# Mutating a minibinder against CutA

The target is the cation tolerance protein CutA from Verrucomicrobiota, possibly a single domain of it: MHDTLLIGWTTVDSEAVAQRLASGLVATRLAACVQIDASVQSVYRWEGAVQSASEWRLMVKFSAARSAELLAYIEAQHPYDVPEWVVVRAEQVAPAYLKWALGESE

The starting design is an 88-residue minibinder: NKEKIRKAKREFKELYREAVFILIELRMEFEDSDEVSKAVSEFASIAYELYSELYSLDDVEEMKKVIKKLKKLLKDIEKYAEEAYENQ

Predicted starting complex, target first:
């Protein structure tokens, strides 16, 4: 199976945590790039009630070769008991960008 | 009962973090080694399977069995890392 680009999303409740996770993912070479979105509104059920909160969303671009490690990293470092981690496979990636993301992100 | 479940999950997560920390350091130290990179990926996959198993359970005694498996995995990871560093 050829290596491919994956995109994963998670959310946290503070900018400081978002920055820490994003920096760690790149510094450990688990992710090629992490983008942080501020002011996303999350609506969810928690302890029997519908809740809403402002969160920071991380969009993580990474090689499928790092998938097992990255998942383990998220589960280990994320502050939530039940962290969001949802991954999709890129359908198309510009060739130069893909080369950069998969092998040249160092 | 809920408190025992929370305690088991906390213990598991502490061991899990320790295992993952060792794996990340190992990959970064031996980044030019395909052998180490593959071993790290295999260990990480096993750790995640244990994580998934633990969080699918609501029985403390079954959770204790999964924690025991993680302790074994951590010892295996530590032994592998020790040998890798000694051969450097």
């Amino acid at each position: 199976m050829h290596d491919t680009l994956l995109i994963g999303w998670t959310t946290v409740d503070s900018e400081a945590v978002a920055q820490r996770l994003a920096s760690g993912l790149v510094a450990t070479r688990l992710a090629a790039c992490v983008q942080i979105d501020a002011s996303v509104q999350s609506v969810y059920r928690w302890e029997g009630a519908v809740q809403s909160a402002s969160e920071w969303r991380l969009m993580v671009k990474f090689s499928a070769a790092r998938s097992a490690e990255l998942l383990a990293y998220i589960e280990a470092q994320h502050p939530y008991d039940v962290p969001e981690w949802v991954v999709v496979r890129a359908e198309q990636v510009a060739p130069a960008y893909l080369k950069w993301a998969l092998g040249e992100s160092e | 009962n809920k408190e025992k479940i929370r305690k088991a999950k906390r213990e598991f997560k502490e061991l899990y973090r320790e295992a993952v920390f060792i794996l990340i350091e190992l990959r970064m130290e031996f980044e030019d080694s395909d052998e180490v990179s593959k071993a790290v990926s295999e260990f990480a996959s096993i750790a995640y399977e244990l994580y998934s198993e633990l969080y699918s359970l609501d029985d403390v005694e079954e959770m204790k069995k999964v924690i025991k498996k993680l302790k074994k995995l951590l010892k295996d990871i530590e032994k592998y890392a020790e040998e890798a560093y000694e051969n450097q």

The target site centers on a helix running from Ala65 to Gln77, flanked by the loop from His78 to Pro83 and the segment from Ala27 to Leu30. The binder meets it with two helices.

All structures and outcomes here come from computational prediction, and none has been tested experimentally. Each step makes a mutation in the best binder so far, called the incumbent, and compares the two.

## Step 1

Problem: Arg17, in the binder's first helix, rests on target Ala76 and hydrogen-bonds to its backbone. Does Arg17Glu confer improved predicted recognition?

Solution: No, predicted recognition worsens, and the binder's placement becomes uncertain. Ala76 lies near the end of a helix, where exposed backbone carbonyls probably disfavor a negative neighbor. Arg17 stays.

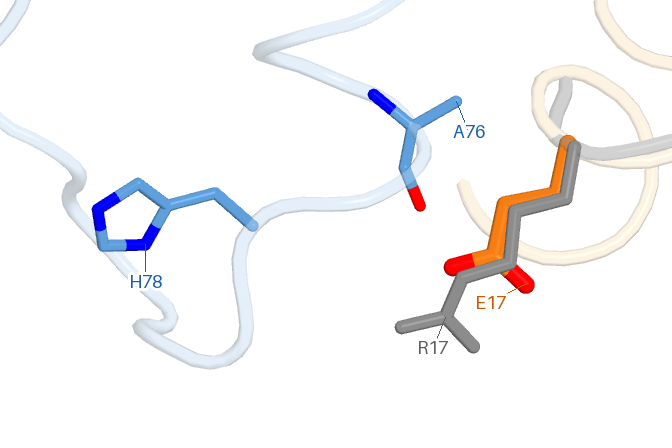
Arg17Glu beside target Ala76 and His78, with the old side chain gray, the new one orange and target residues blue. Each close-up shows one of several predicted models, with close polar atoms joined by dashes; a bond that most other predictions lack is treated as absent in the text.

## Step 2

Problem: Tyr51, in the binder's second helix, touches and hydrogen-bonds to target Glu75. Is Tyr51Arg likely to strengthen binding?

Solution: Yes, likely, and this design becomes the incumbent. Arg51 forms a salt bridge with Glu75 and a hydrogen bond to the backbone of target Asp81, so a long, positive side chain seems to suit this acidic patch. Elsewhere, binder Ser37 gains a hydrogen bond to target Arg66, while binder Lys13 loses its bond to the backbone of target Tyr80.

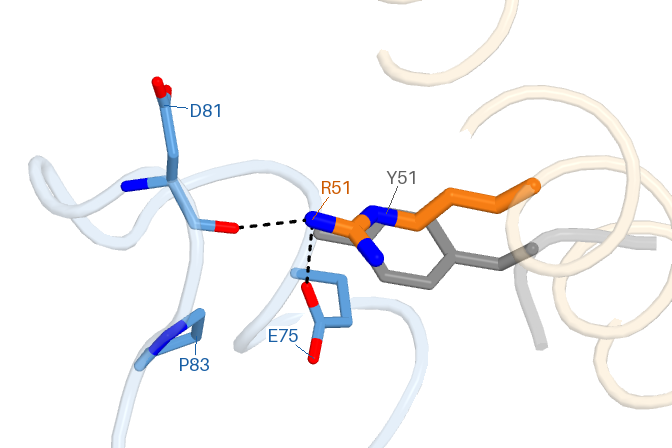
Tyr51Arg with target Glu75, Asp81 and Pro83.

## Step 3

Problem: Ser45, in the binder's second helix, only grazes target Ala68. Would Ser45Glu be considered affinity-maturing in the model?

Solution: No, predicted affinity stays flat, and Ser45 remains. Glutamate does lie against Ala68, but a methyl group offers its charge no partner, which may be why the contact adds little.

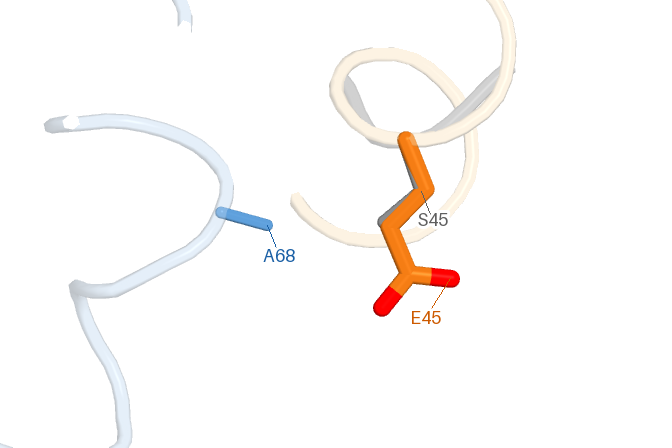
Ser45Glu next to target Ala68.

## Step 4

Problem: Ile24, in the binder's first helix, nestles against target Thr28, Glu69 and Tyr73. If we introduce Ile24Leu, does predicted binding go down?

Solution: Yes, it drops sharply, and no reliable binding arrangement emerges. Leucine is equally large and similarly hydrophobic but branches farther from the backbone, suggesting that shape matters here. Ile24 stays.

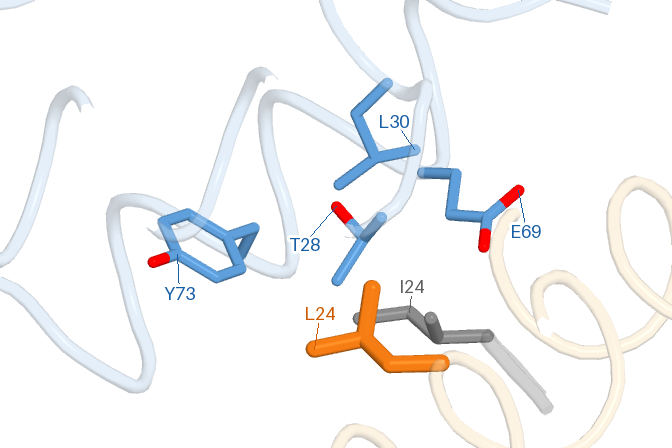
Ile24Leu among target Thr28, Leu30, Glu69 and Tyr73.

## Step 5

Problem: Arg27, in the binder's first helix, hydrogen-bonds to the backbone of target Thr28 and forms a salt bridge with target Glu69. It also lies against target Arg66, despite their like charges. What happens to binding with Arg27Leu?

Solution: Binding probably deteriorates badly, and the model cannot settle on a placement. Leucine removes the repulsion but can make neither polar interaction, and those appear to matter more. Arg27 stays.

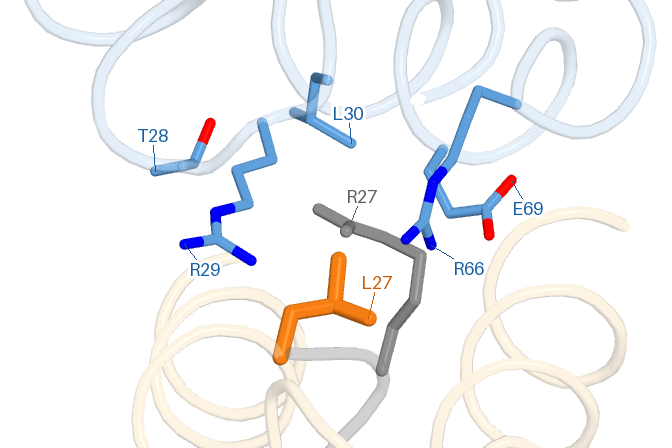
Arg27Leu near target Thr28, Arg66 and Glu69.

## Step 6

Problem: Consider Arg27Lys, which keeps a positive charge where the binder meets target Thr28, Arg66 and Glu69. Does it raise, lower or preserve predicted binding?

Solution: It lowers it greatly, leaving the docking in doubt, and is discarded. Charge alone seems insufficient: lysine's shorter chain and single amine may be unable to span Thr28 and Glu69 as arginine's broad guanidinium group does.

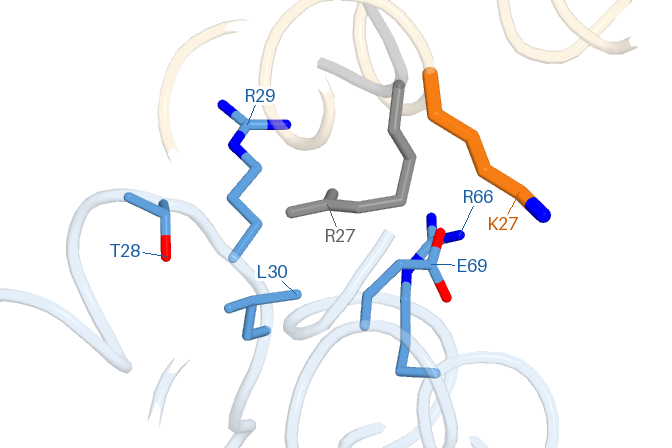
Arg27Lys near target Thr28, Arg66 and Glu69.

## Step 7

Problem: Glu31, in a binder loop, leans on target Arg29 and forms a salt bridge with it. Does Glu31Asp improve predicted recognition?

Solution: No, predicted recognition is essentially unaffected. The shorter aspartate gives up the packing but keeps the salt bridge, so either acid seems adequate. The incumbent retains Glu31.

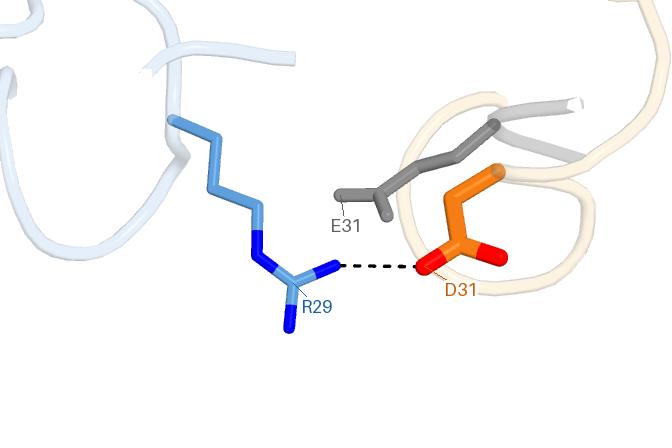
Glu31Asp opposite target Arg29.

## Step 8

Problem: Val20, in the binder's first helix, sits against target Ala72, Tyr73 and Ala76. Is Val20Tyr likely to strengthen binding?

Solution: No, it probably weakens it severely, and the modelled complex becomes unreliable. The small alanines let the helices approach closely, likely leaving no room for an aromatic ring. Val20 stays.

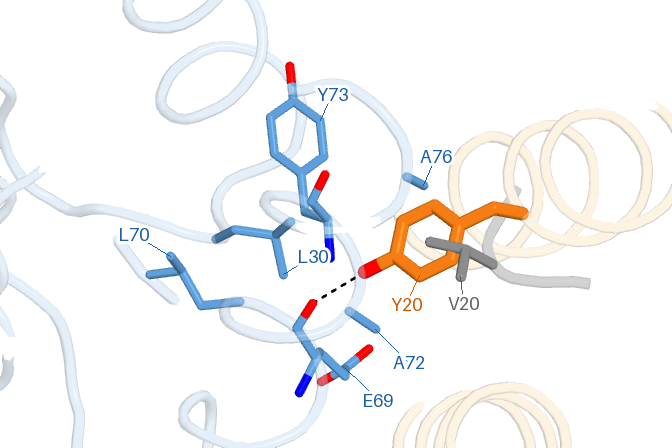
Val20Tyr facing target Ala72, Tyr73 and Ala76.

## Step 9

Problem: Binder Arg27 links target Thr28 and Glu69 while lying beside target Arg66. Would Arg27Trp count as affinity-maturing in the model?

Solution: No, it erodes predicted affinity heavily and yields no trustworthy placement. Tryptophan offers surface and a hydrogen-bond donor, but it is rigid and uncharged, and apparently cannot reproduce arginine's links. The mutation is dropped.

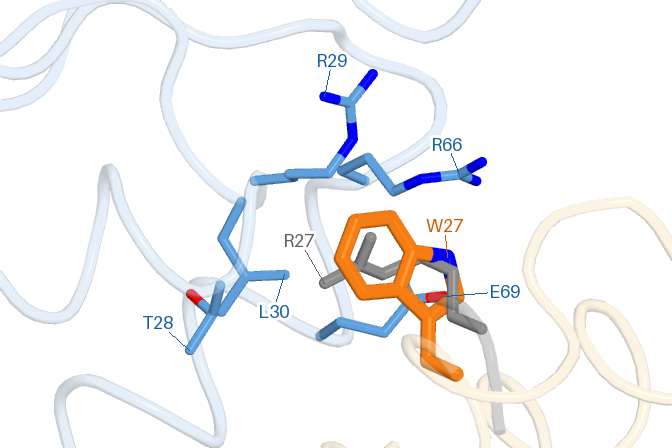
Arg27Trp near target Thr28, Arg66 and Glu69.

## Step 10

Problem: Binder Arg51 pairs with target Glu75 and hydrogen-bonds to the backbone of target Asp81. If we introduce Arg51Glu, does predicted binding go down?

Solution: Yes, it falls steeply, and the binder's position is no longer well defined. An acid facing two target acids likely turns attraction into repulsion. Arg51 stays.

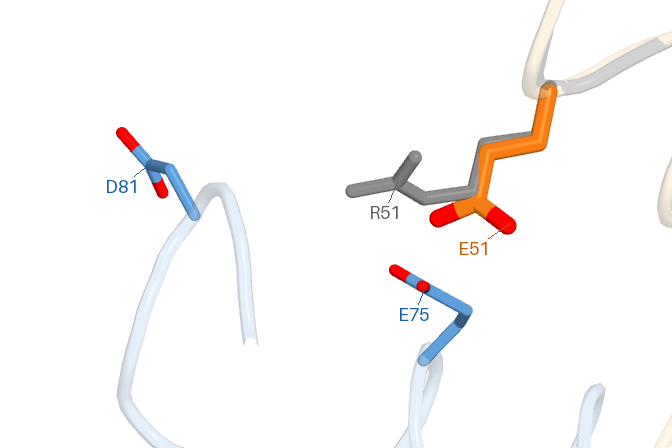
Arg51Glu, laid onto the earlier design's pose, with target Glu75 and Asp81.

## Step 11

Problem: Besides its polar links to target Glu75 and Asp81, binder Arg51 rests its side chain on Glu75. What happens to binding with Arg51Met?

Solution: Binding probably deteriorates, so Arg51 is kept. Methionine still rests on Glu75 but makes neither the salt bridge nor the backbone hydrogen bond, suggesting that packing alone falls short. Other contacts shift too, with binder Val20 leaving target Tyr73.

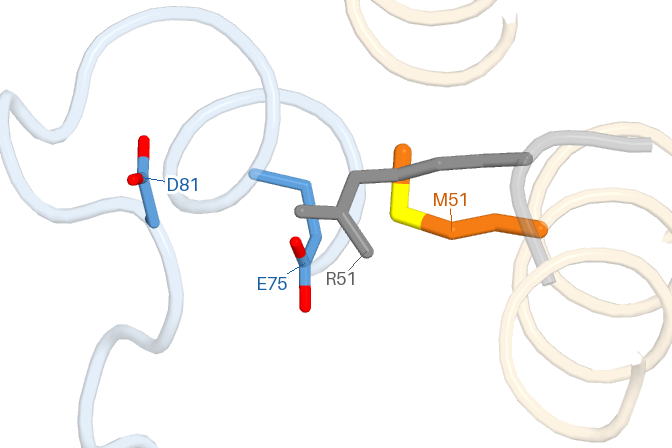
Arg51Met with target Glu75 and Asp81.

## Step 12

Problem: Tyr48, in the binder's second helix, lies across target Leu71 and Glu75. Consider Tyr48Ser. Does it raise, lower or preserve predicted binding?

Solution: It raises it substantially, giving a new incumbent. Ser48 hydrogen-bonds to Glu75, as binder Tyr16 now does, and binder Tyr55 comes to rest on target Asp81. The bulky ring may have kept the binder from seating closely, whereas a small hydroxyl side chain fits and gives Glu75 a partner.

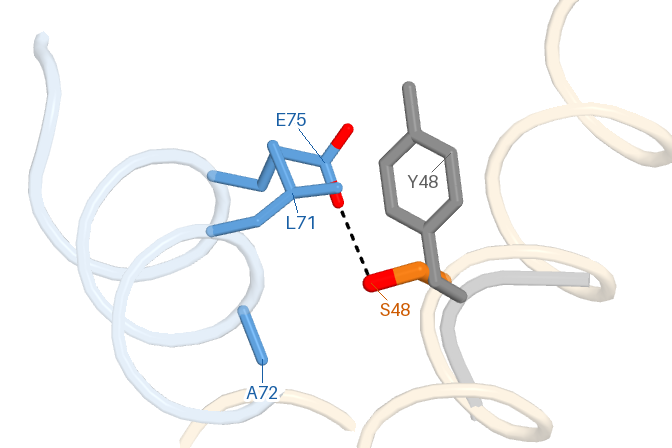
Tyr48Ser beside target Leu71, Ala72 and Glu75.

## Step 13

Problem: Binder Arg17 still touches target Ala76 and hydrogen-bonds to its backbone. Does Arg17Lys improve predicted recognition?

Solution: No, predicted recognition is about the same, and Arg17 remains. Lysine keeps the contact with Ala76 but loses the hydrogen bond, which therefore seems dispensable, at least with a positive charge present.

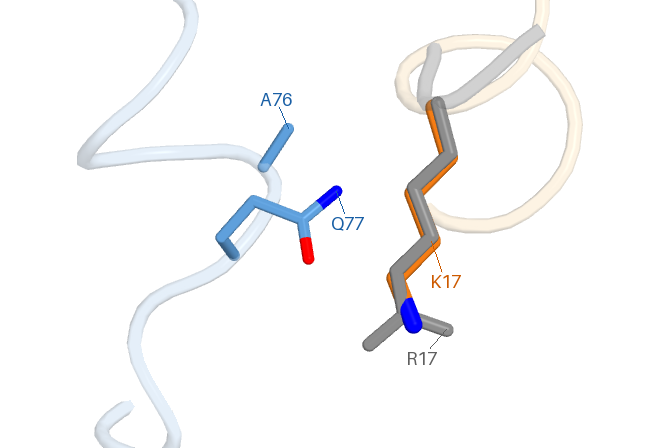
Arg17Lys beside target Ala76 and Gln77.

## Step 14

Problem: Val40, in the binder's second helix, presses against target Glu69. Is Val40Arg likely to strengthen binding?

Solution: No, it probably weakens it, so Val40 stays. Arginine keeps the contact and adds a salt bridge to Glu69, so the contacts do not explain the loss. Crowding of positive charge near binder Arg27, which already pairs with Glu69, is one possibility.

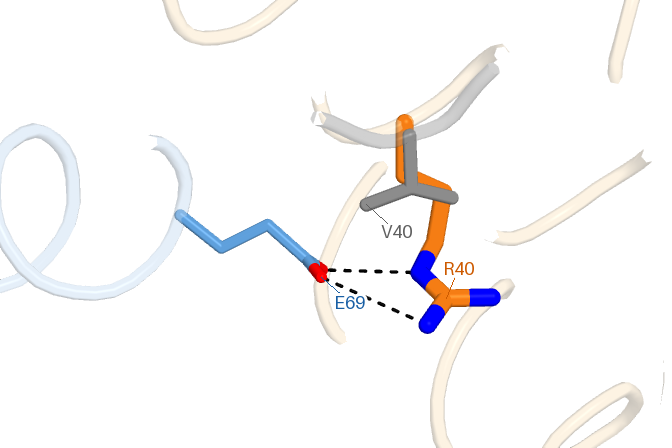
Val40Arg against target Glu69.

## Step 15

Problem: Tyr16, in the binder's first helix, covers target Ala72, Glu75 and Ala76 and hydrogen-bonds to Glu75. Would Tyr16Leu be considered affinity-maturing in the model?

Solution: Yes, it matures predicted affinity, and this design becomes the incumbent. Leucine touches only Glu75 and Ala76, but binder Lys9 gains a salt bridge to target Asp81, while binder Lys13 and Ser48 settle against target Ala76 and Leu71, respectively. Binder Ile24 loses touch with target Glu69. The smaller side chain may allow a fit that outweighs the lost hydrogen bond.

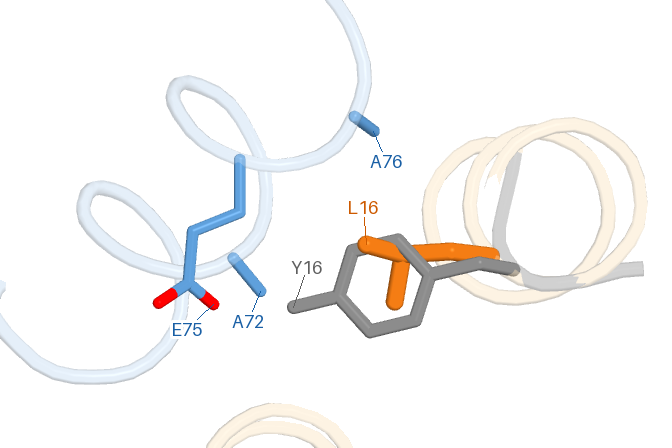
Tyr16Leu over target Ala72, Glu75 and Ala76.

## Step 16

Problem: Binder Arg27 retains its links to target Thr28 and Glu69, alongside target Arg66. If we introduce Arg27Ala, does predicted binding go down?

Solution: Yes, it drops, and Arg27 stays. Alanine makes no lasting contact with the target, and binder Tyr55 loses the hydrogen bonds it now has with target Asp81. Binder Ser41 bonds to Glu69 and binder Ile24 reaches target Leu30, apparently without compensating. The loss is milder than with earlier replacements, though the incumbent has changed since then.

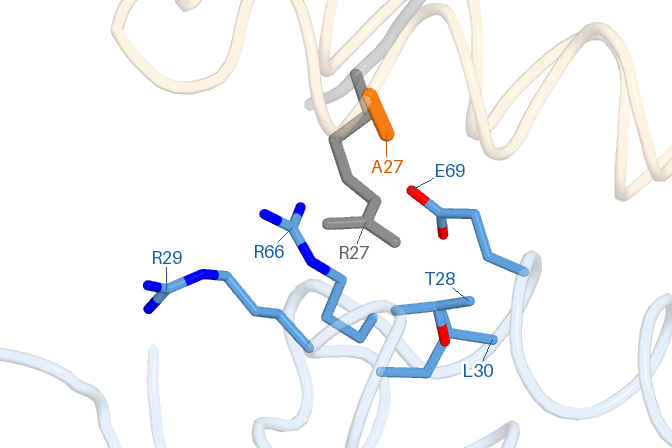
Arg27Ala near target Thr28, Arg66 and Glu69.

## Step 17

Problem: Binder Arg17 brings a positive charge to its contact and backbone hydrogen bond with target Ala76. What happens to binding with Arg17Gln?

Solution: Binding probably stays level, and the incumbent stands. Neutral glutamine keeps both interactions, although binder Tyr55 loses its hydrogen bonds to target Asp81. Together with the lysine and glutamate results, this suggests that positive charge is optional here and negative charge unwelcome.

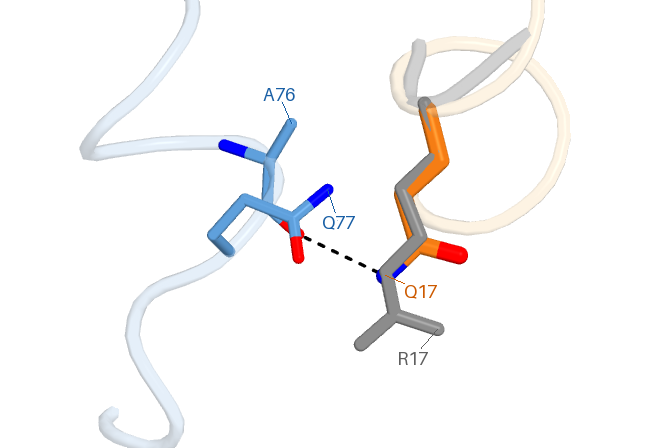
Arg17Gln beside target Ala76 and Gln77.

## Step 18

Problem: In the incumbent, Arg51 lies on target Glu75 and hydrogen-bonds to the backbone of target Asp81. Consider Arg51Leu. Does it raise, lower or preserve predicted binding?

Solution: It lowers it greatly, so Arg51 stays. Leucine touches target Leu71 and Glu75 but cannot bond to Asp81, and binder Lys9 loses its salt bridge there. Binder Val40 and Ser48 also lose packing. Binder Lys13 and Ser48 find new hydrogen bonds to the target backbone, but these seem a poor substitute for arginine's hold on the acidic patch.

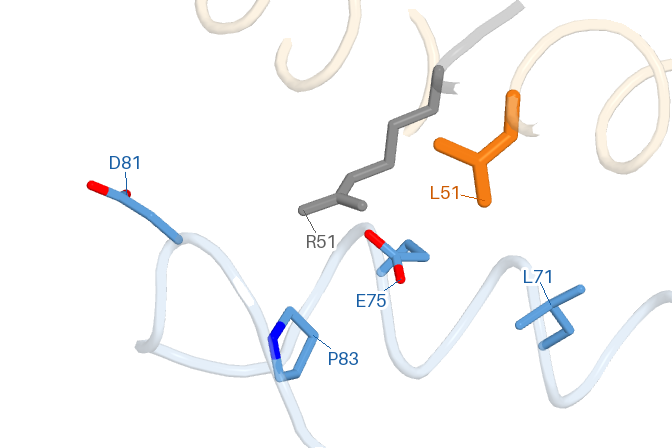
Arg51Leu with target Leu71, Glu75, Asp81 and Pro83.

## The resulting design

The best design carries Tyr16Leu/Tyr48Ser/Tyr51Arg. It is predicted to bind far better than the starting design, with a confidently modelled interface.

Its sequence is: NKEKIRKAKREFKELLREAVFILIELRMEFEDSDEVSKAVSEFASIASELRSELYSLDDVEEMKKVIKKLKKLLKDIEKYAEEAYENQ

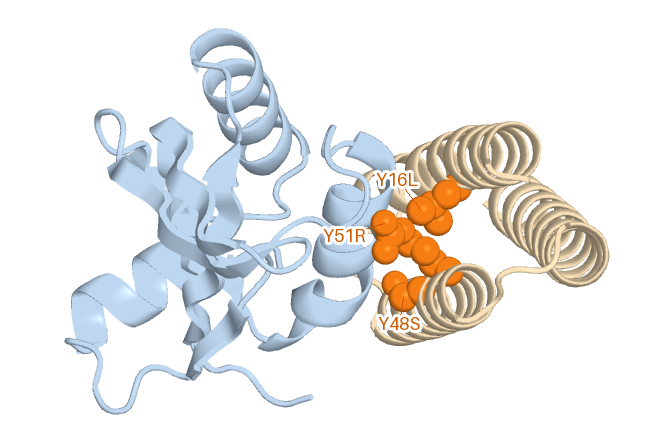
The final complex, with the target pale blue, the binder pale orange and the side chains that differ from the start shown as orange spheres.

## What this target wants

Along the target's central helix, the predictions favor compact binder side chains: leucine at 16, valine at 20, isoleucine at 24, valine at 40 and serine at 48. Tyrosine is less favorable at 16, 20 and 48, and even leucine is a poor substitute at 24.

On either side, they favor arginine. Binder Arg27 joins target Thr28 and Glu69, and no tested replacement matches it, including lysine. Binder Arg51 engages the acidic patch at target Glu75 and Asp81 better than tyrosine, methionine, leucine or glutamate. Binder Lys9 and Tyr55 also hold Asp81, though neither is tested by mutation.

The predictions leave more freedom at binder position 17 (arginine, lysine or glutamine), 31 (either acid) and 45 (serine or glutamate). They argue against glutamate at 17 or 51, and against adding arginine at 40 simply to gain a salt bridge.